The target is a protein from an unclassified Leisingera bacterium that contains a resolvase/invertase-type recombinase catalytic domain, and the sequence used here may cover only one domain. The binding site is a largely hydrophobic surface formed by helices, bordered by strands and loops.

Target sequence: MKRGFIRSFKSGPTLRSQKAALRAAGLDVDDPFGPVHSEDREVAIASLEPGDVLVVASASCLGFSARDVLEALSEIGKRGSSVLDLDTSETVSIHPDAVPALEFAARAESSSRAAALSRARQARRESGNLGQKPFEWSAEKIHTILQMRGEGATNAQISEAVGASIATLNRKIRELRDNGKLSDTSKKGAD

The starting design is a helical minibinder of 65 residues: SDDDDDEEELIRLIFSILRAIEDGKLDPDEIRRRLRSLAERSDSPEVRAFADAVIEGVDIYVARQ

Computed backbone of the complex, before any changes:
């Protein structure tokens, strides 16, 4: 069975474009009880049964980052389902032996990121502190922002959790809102 | 931005890898070269870390064959 997933982007396919692509693929995008899910990826994945195909306008629809896409692919693979990427017109099945590899890659992101940060700190010590890099936003830190704001945490609490200054965090929150990746949930029900 | 382009390229490589696995045509040496090239060109530590993680994932898959 084909199911669809669409989501808001600022810098990707518009909702109108995604809906048009899914309609052209034969999915009913207008029925709220139909096979197309909007914004809630986890509900779309949870509806999958073995042999089902999750249809997206492009691979980037599956997540906010490469890590999120890896997580989505591992969960789709656990369901025994495939992905149809309408941008390439290819249906990709996820080999059962690829699922552990996808899970490893998604989880290793924090370990690999820690190693990359340690190498960067060591290089700065060895060469001095010239040319310090801006704060680096990982998919996990962005997910922490999304999760903690959804739970009603303050910006001070989020700042401490991700290791960003309040100013750096506020710039990122503004970017996420402008890109359609964050609703204004810090003000209870303000969407 | 260059970081958004790098992430898009990484996502496309991941799908290409999955397709190659499905077709029985995975070339691990070529995939490693492509992922390392992306990592070396990227200013994003996240992209570099993900490229490394995907390489390790390919090795896990190959070892299970």
């Amino acid at each position: 069975m084909k199911r669809g997933f669409i989501r808001s982007f600022k810098s990707g396919p518009t909702l109108r474009s995604q809906k048009a692509a899914l309609r052209a693929a034969g999915l009913d995008v207008d029925d709220p009880f139909g096979p197309v899910h909007s914004e809630d990826r986890e509900v779309a994945i949870a509806s999958l049964e073995p042999g089902d195909v999750l249809v997206v306008a492009s691979a980037s629809c599956l997540g906010f980052s490469a890590r999120d896409v890896l997580e989505a692919l591992s969960e789709i693979g656990k369901r025994g389902s495939s992905v149809l990427d309408l941008d390439t017109s290819e249906t990709v099945s996820i080999h059962p032996d690829a699922v552990p590899a996808l899970e490893f890659a998604a989880r290793a992101e924090s370990s690999s990121r820690a190693a990359a940060l340690s190498r960067a700190r060591q290089a700065r010590r060895e060469s001095g502190n010239l040319g310090q890099k801006p704060f680096e936003w990982s998919a996990e830190k962005i997910h922490t922002i999304l999760q903690m704001r959804g739970e009603g945490a303050t910006n001070a609490q989020i700042s401490e959790a991700v290791g960003a200054s309040i100013a750096t965090l506020n710039r990122k929150i503004r970017e996420l809102r402008d890109n359609g990746k964050l609703s204004d949930t810090s003000k209870k029900g303000a969407d | 931005s260059d970081d958004d382009d790098d992430e898009e390229e990484l996502i496309r490589l991941i799908f290409s890898i999955l397709r190659a696995i499905e077709d029985g045509k995975l070339d691990p040496d070529e995939i490693r070269r492509r992922l390392r090239s992306l990592a070396e060109r990227s200013d994003s530590p996240e992209v570099r870390a993900f490229a490394d993680a995907v390489i390790e994932g390919v090795d896990i898959y190959v070892a299970r064959q």

The binder's first helix lays I11, I14, F15 and L18 against target residues that include V69, L70, L73 and V92. Its third helix presents F50 to the target around R67, and E56, I60 and Y61 to the stretch from D97 to F104.

All structures and effects described here come from computation, so they may not reflect real binding. Each design mutates the template, meaning the best binder so far, and is compared with it.

## Design 1: E22S

The E22S variant's predicted affinity stays about level with the template's. Binder E22, on the first helix, rests against target S93 and hydrogen bonds to both its side chain and its backbone. The shorter serine only grazes S93. Losing these bonds seems to cost little, perhaps because water can satisfy the same polar groups. The template keeps E22.

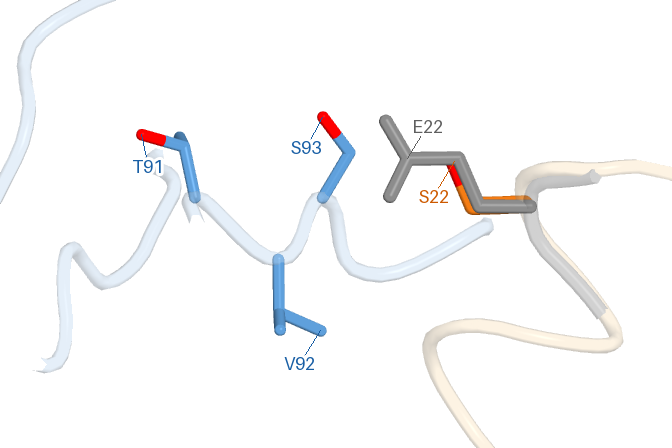
E22S near target T91, V92 and S93, with the old side chain in gray, the new one in orange and the target's residues in blue. Throughout, dashed lines are the polar contacts of just the one model drawn; the text goes by what most predictions agree on, which may be fewer bonds.

## Design 2: E22G

E22G is predicted to leave the binder about as potent as the template. Glycine has no side chain and makes no lasting contact with the target, which strengthens the inference that the bonds to S93 are dispensable. The mutation is not kept.

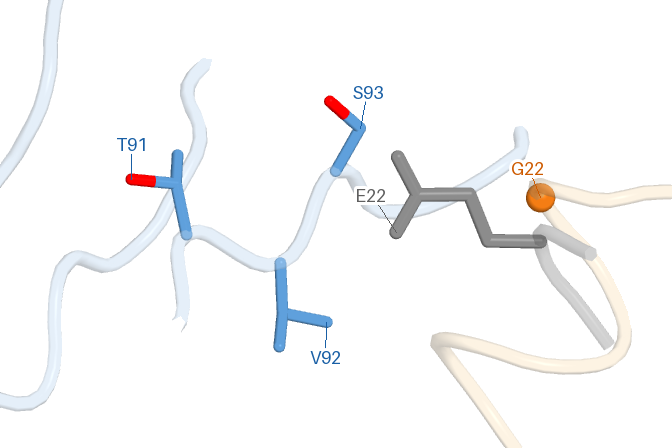
E22G beside target T91, V92 and S93.

## Design 3: L18M and D52N

Introducing L18M and D52N is expected to lower binding. Binder L18 sits among target L73, V92 and L102, and methionine keeps these neighbors while also reaching I94. Position 52, on the third helix, stays clear of the target with either residue. Elsewhere, the salt bridge from binder R12 to target D87 disappears. Flexible methionine may suit the pocket less well, but the mutations' effects cannot be separated. Both are discarded.

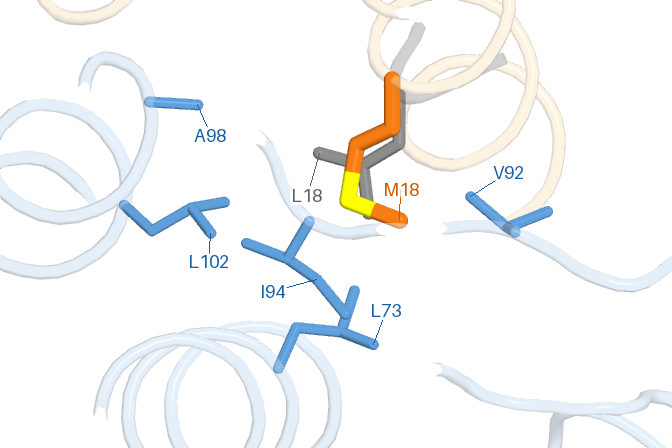
L18M among target L73, V92, I94 and L102.

## Design 4: F15T and F50Y

Judged against the template, F15T with F50Y confers greatly diminished predicted binding. In the template, F15 fills a hydrophobic pocket lined by target A59, L62, L73, V83 and V92, while F50 lies against A66, R67 and L70. The variant cannot be placed reliably on the target, so its contacts are unknown. Small, polar threonine would plausibly leave the F15 pocket underfilled, though this pair alone cannot establish the cause. Neither mutation is carried forward.

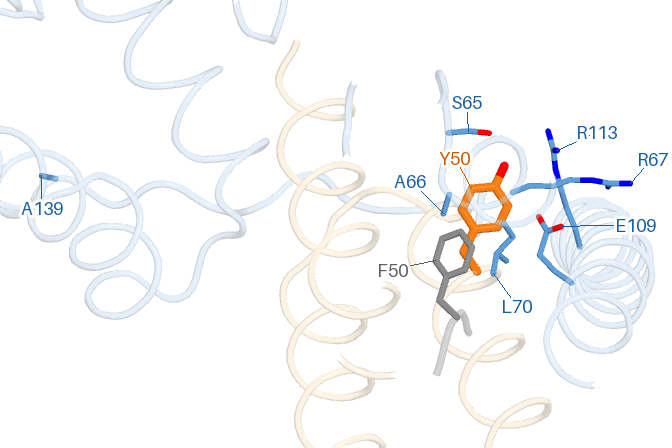
F50Y with target residues including A66, R67 and L70.

## Design 5: D43G and A49R

Versus the template, D43G with A49R is predicted to bind about equally well. Binder position 43 lies in a loop and has no stable target contact before or after. On the third helix, A49 only brushes target S112, whereas the longer arginine hydrogen bonds to it. The added bond brings no evident net gain, and the template is unchanged.

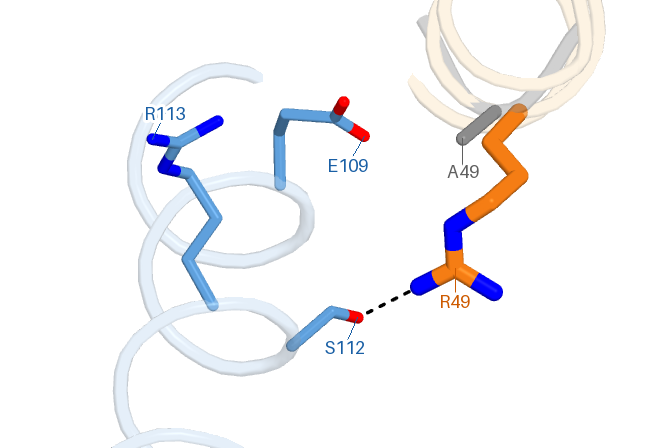
A49R near target E109, S112 and R113.

## Design 6: E7Q and Y61F

Following E7Q and Y61F, the modelled complex is more stable. Near the start of the binder's first helix, Q7 drops the negative charge but preserves glutamate's contact with target S65 and its hydrogen bond to the A66 backbone. Late in the third helix, F61 keeps tyrosine's contacts with target D97 and A98 and adds H95. Removing the hydroxyl may let the ring settle more closely, although either mutation could contribute. This design becomes the template.

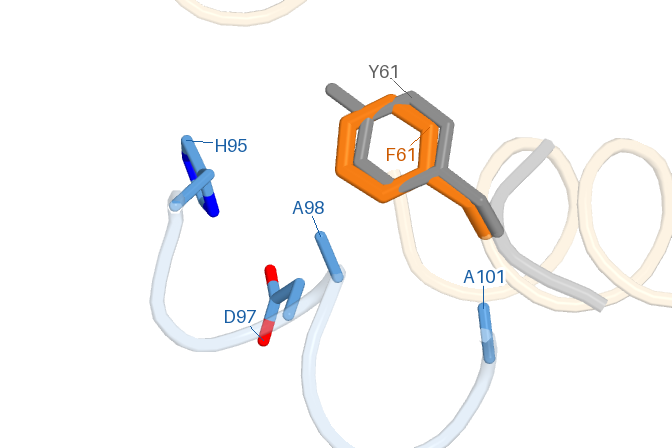
Y61F beside target H95, D97, A98 and A101.

## Design 7: I21L and E46Q

The predicted affinity of the I21L and E46Q variant sinks below the template's. Binder I21 rests on target H95, but leucine, which branches farther from the backbone, loses that contact and only skims A98. Position 46, on the third helix, trades a faint contact with target E109 for one with R113.

The whole binder shifts, bringing its A53 against target A108 and E109 and taking its L18 away from L102. The new seating may be poorer overall, and neither mutation is kept.

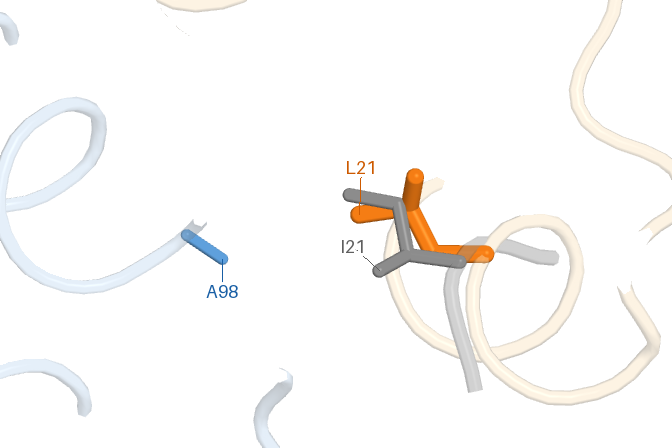
I21L near target A98, with the old binder superimposed on the new pose.

## Design 8: L18R and E56D

L18R with E56D is predicted to render the binder far less potent than the template. No dependable pose emerges for this variant. Arginine would bring a long, charged side chain into the nonpolar pocket of target L73, V92 and L102, where shedding its water would be costly. Aspartate shortens the third-helix residue that leans on target F104. Chemistry makes L18R the likelier cause, and the pair is dropped.

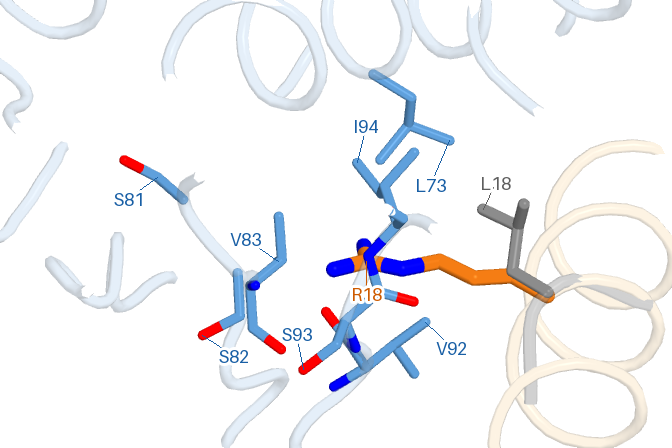
L18R near target L73, V83, V92 and I94, with the variant superimposed on the earlier design's pose.

## Design 9: I11T

Introducing I11T is expected to leave binding essentially intact. In the template, I11 touches target A59, S60, A66 and V69. Threonine retains A59 and V69, perhaps because it has a similar branched shape and still offers a methyl group. The template keeps isoleucine.

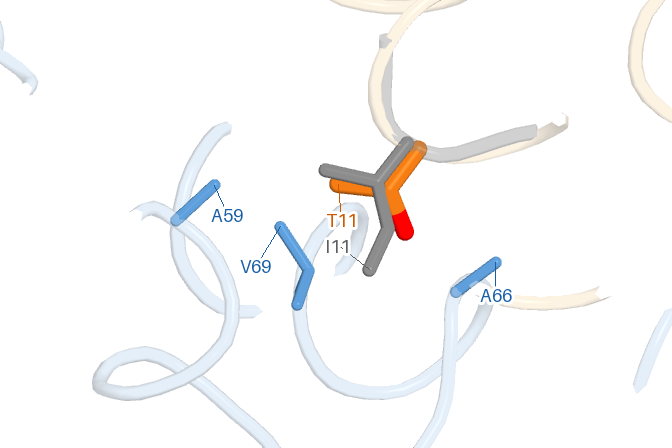
I11T by target A59, A66 and V69, with the old binder superimposed on the new pose.

## Design 10: E56D

Judged against the template, E56D confers no appreciable change in predicted binding. Aspartate still lies against target F104 despite its shorter reach. Since this mutation is tolerated alone, the large loss in design 8 probably comes from L18R. E56 stays in the template.

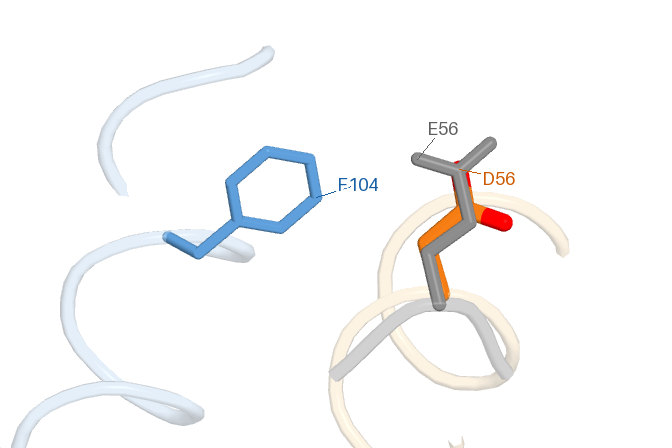
E56D against target F104.

## Design 11: E22N

Versus the template, E22N binds about equally well in the prediction. Asparagine still rests on target S93 and hydrogen bonds to its backbone, but gives up the bond to its side chain. As with serine and glycine, the negative charge appears unnecessary. The mutation is not adopted.

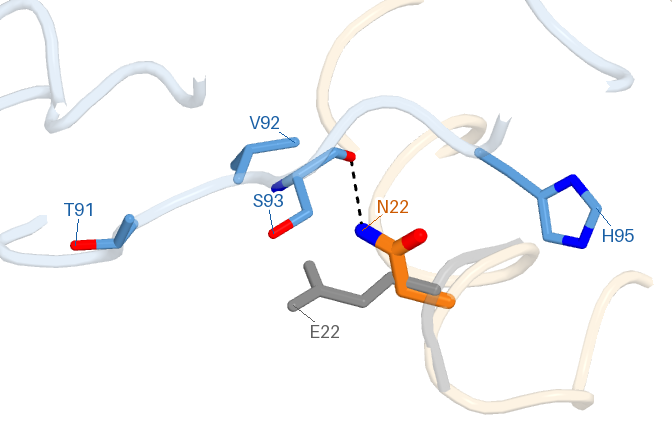
E22N near target T91, V92, S93 and H95.

## Design 12: E22Q

Following E22Q, the modelled complex is about as stable as before. Glutamine has glutamate's length but keeps only the hydrogen bond to the backbone of target S93. Binder L18 also slips away from target L102 at no evident cost. Position 22 looks broadly tolerant, and the template stands.

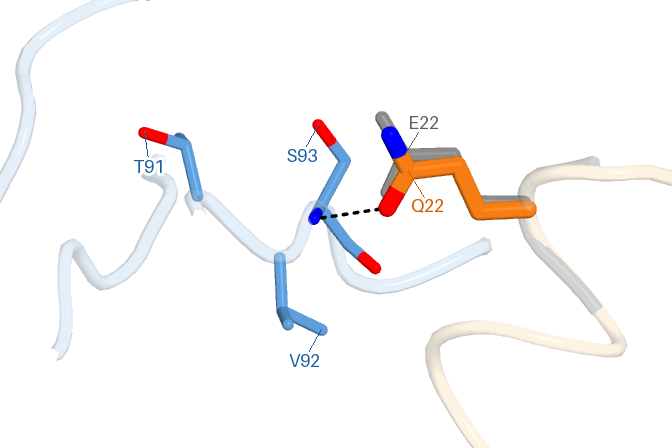
E22Q alongside target T91, V92 and S93.

## Design 13: E56N and G57A

The predicted affinity of the E56N and G57A variant falls below the template's. Binder N56 no longer holds the contact with target F104. Next door, G57 barely meets target A101 and F104, while alanine presses its methyl group against A101. The template's salt bridge between binder R64 and target D97 is also lost. The methyl may nudge the third helix outward, or the loss at F104 may matter. Both mutations are set aside.

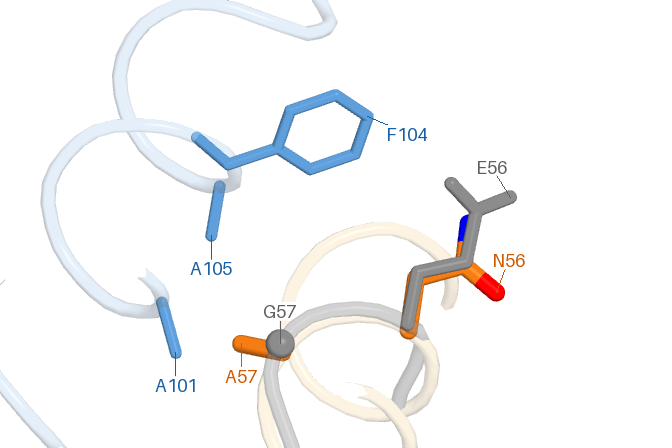
G57A and E56N facing target A101, F104 and A105.

## Design 14: I11T and F61Y

I11T with F61Y is expected to make the binder less potent than the template. T11 again keeps only target A59 and V69, and the restored tyrosine loses H95 while retaining D97 and A98. Binder L18 also parts from target L73, I60 from A101, and R64 from its salt bridge with D97.

Because I11T alone is neutral, the loss points to F61Y, though the mutations could interact. That suggests phenylalanine contributes to the gain in design 6. The template is retained.

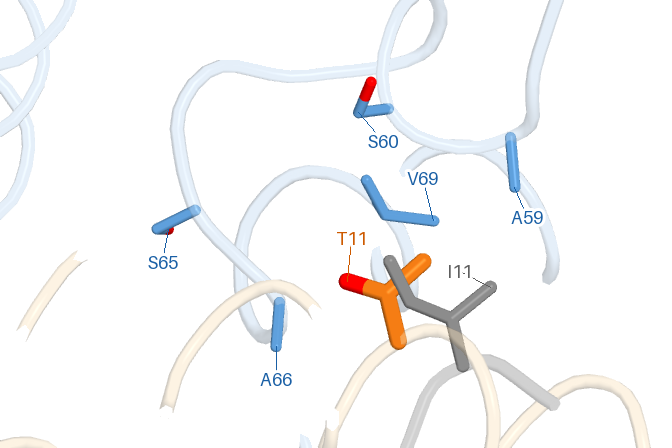
I11T amid target A59, S60, S65, A66 and V69.

## Design 15: R19I and F61L

Introducing R19I and F61L is predicted to lower binding sharply. Binder R19, on the first helix, forms a salt bridge with target E90 in this template. Isoleucine touches E90 and V92 but cannot pair charges. L61 contacts target D97, A98 and A101 and, like tyrosine, misses H95.

The polar links from binder R64 and Q65 to target D97 vanish, as does the contact between binder L18 and target L73. Both helices seem to be disturbed, and neither mutation can be singled out. The pair is rejected.

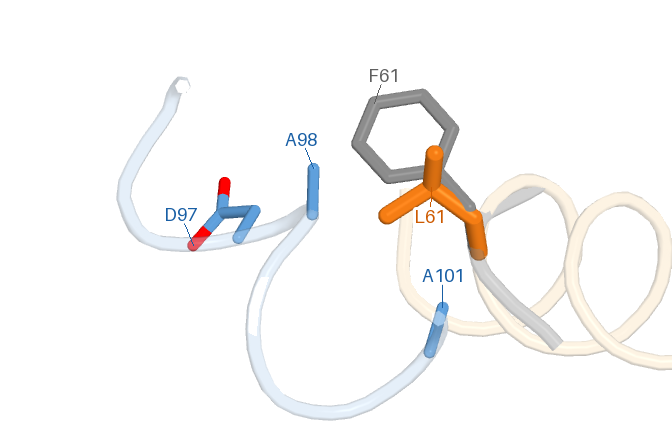
F61L near target D97, A98 and A101, with the old binder superimposed on the new pose.

## Design 16: Q7H and R64A

Judged against the template, Q7H with R64A leaves predicted binding about the same. Histidine reproduces glutamine's contact with target S65 and its bond to the A66 backbone. A64, at the end of the third helix, touches target D97 without a salt bridge. Binder I11 also loses target A59 and S60, and L18 loses L102.

The R64 salt bridge therefore seems dispensable, and its absence is unlikely to explain the earlier declines by itself. The template is unchanged.

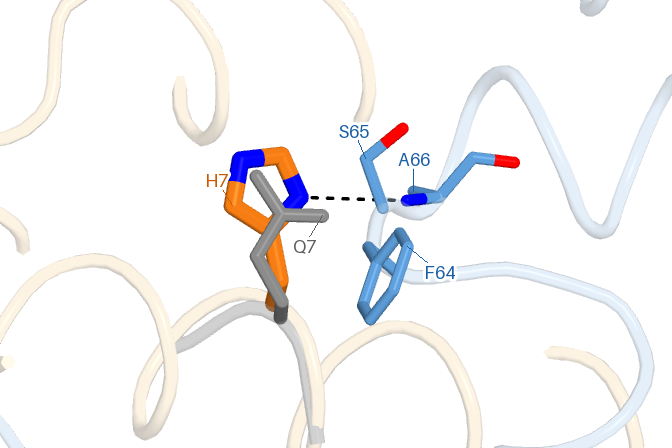
Q7H beside target F64, S65 and A66, with the old binder superimposed on the new pose.

## Design 17: L18I and E46Q

Versus the template, L18I with E46Q is predicted to bind far worse. Binder I18 keeps target L73 and V92 but exchanges L102 for I94, while Q46 loses the faint contact with E109. Binder R64 and Q65 also lose their polar links to target D97.

These contacts do not readily explain so large a drop. Isoleucine's branching may fit the pocket poorly, but E46Q also appears in design 7 and is never tested alone. Neither is kept.

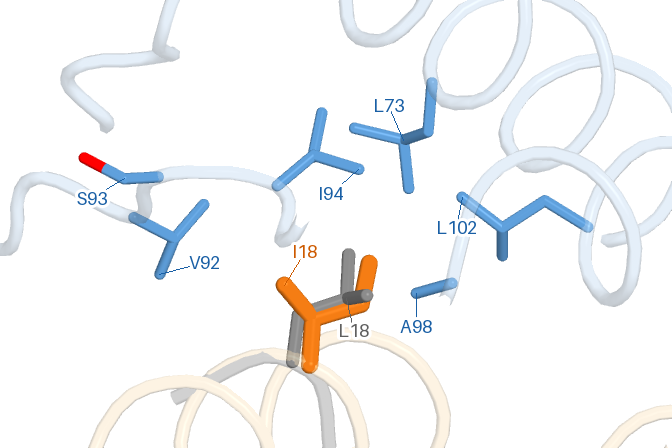
L18I among target L73, V92, I94 and L102.

## Design 18: F50Y

Following F50Y, the modelled complex is more stable. Binder F50 lies against target A66, R67 and L70. Tyrosine keeps R67, trades the others for A106 and A108, and hydrogen bonds to the A108 backbone. Binder I11 moves from target S60 and A66 toward S65, and L18 leaves L102.

The hydroxyl probably helps by finding a backbone partner while the ring stays packed. This result also implicates F15T in the large loss of design 4, although the template differs. F50Y is carried forward.

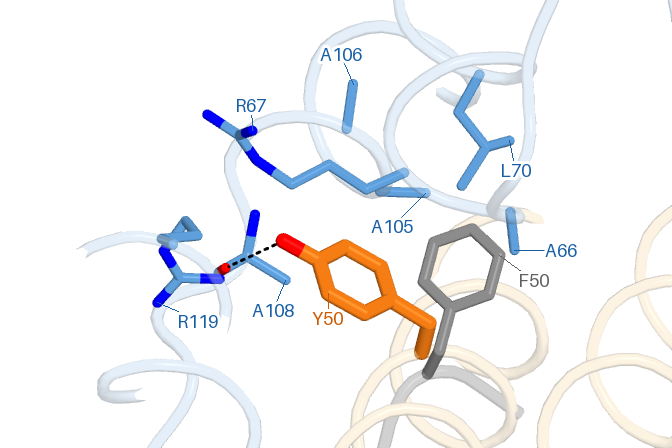
F50Y with target R67, A106, A108 and neighboring residues.

## The resulting binder

The best design combines E7Q, F50Y and Y61F. It is predicted to bind far better than the starting design, and its interface is modelled with confidence.

Final sequence: SDDDDDQEELIRLIFSILRAIEDGKLDPDEIRRRLRSLAERSDSPEVRAYADAVIEGVDIFVARQ

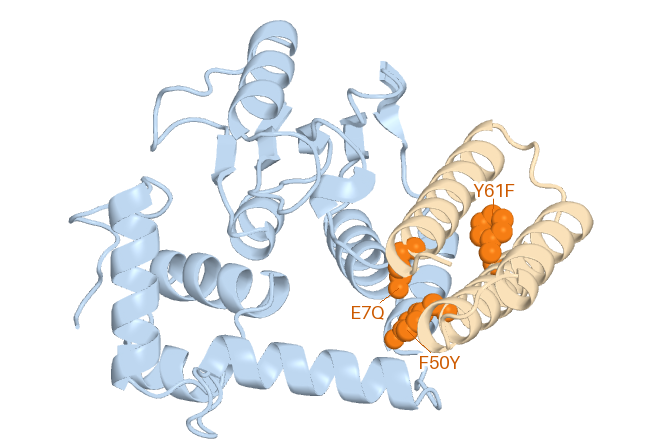
The whole final complex, with the target in pale blue, the binder in pale orange and the side chains that differ from the start as orange spheres.

## What this target wants

The predictions favor a hydrophobic first helix, with a large nonpolar F15 against target A59, L62 and L73, and leucine at 18 against L73 and V92. Binder L10, I11 and I14 extend this face, and I21 meets target H95. On the third helix, they favor tyrosine at 50, which can bond to the backbone of target A108, and phenylalanine at 61, which reaches H95.

Polar contacts around this core appear more forgiving. Position 22 accepts every replacement tried, 56 accepts aspartate, and H7 with A64 is tolerated. Threonine also suffices at 11.

The predictions argue against a small polar residue at 15, a positive charge at 18 and tyrosine at 61. More tentatively, since they appear only in pairs predicted to weaken binding, it is best to avoid methionine or isoleucine at 18, as well as R19I, I21L, E46Q, D52N, E56N, G57A and F61L.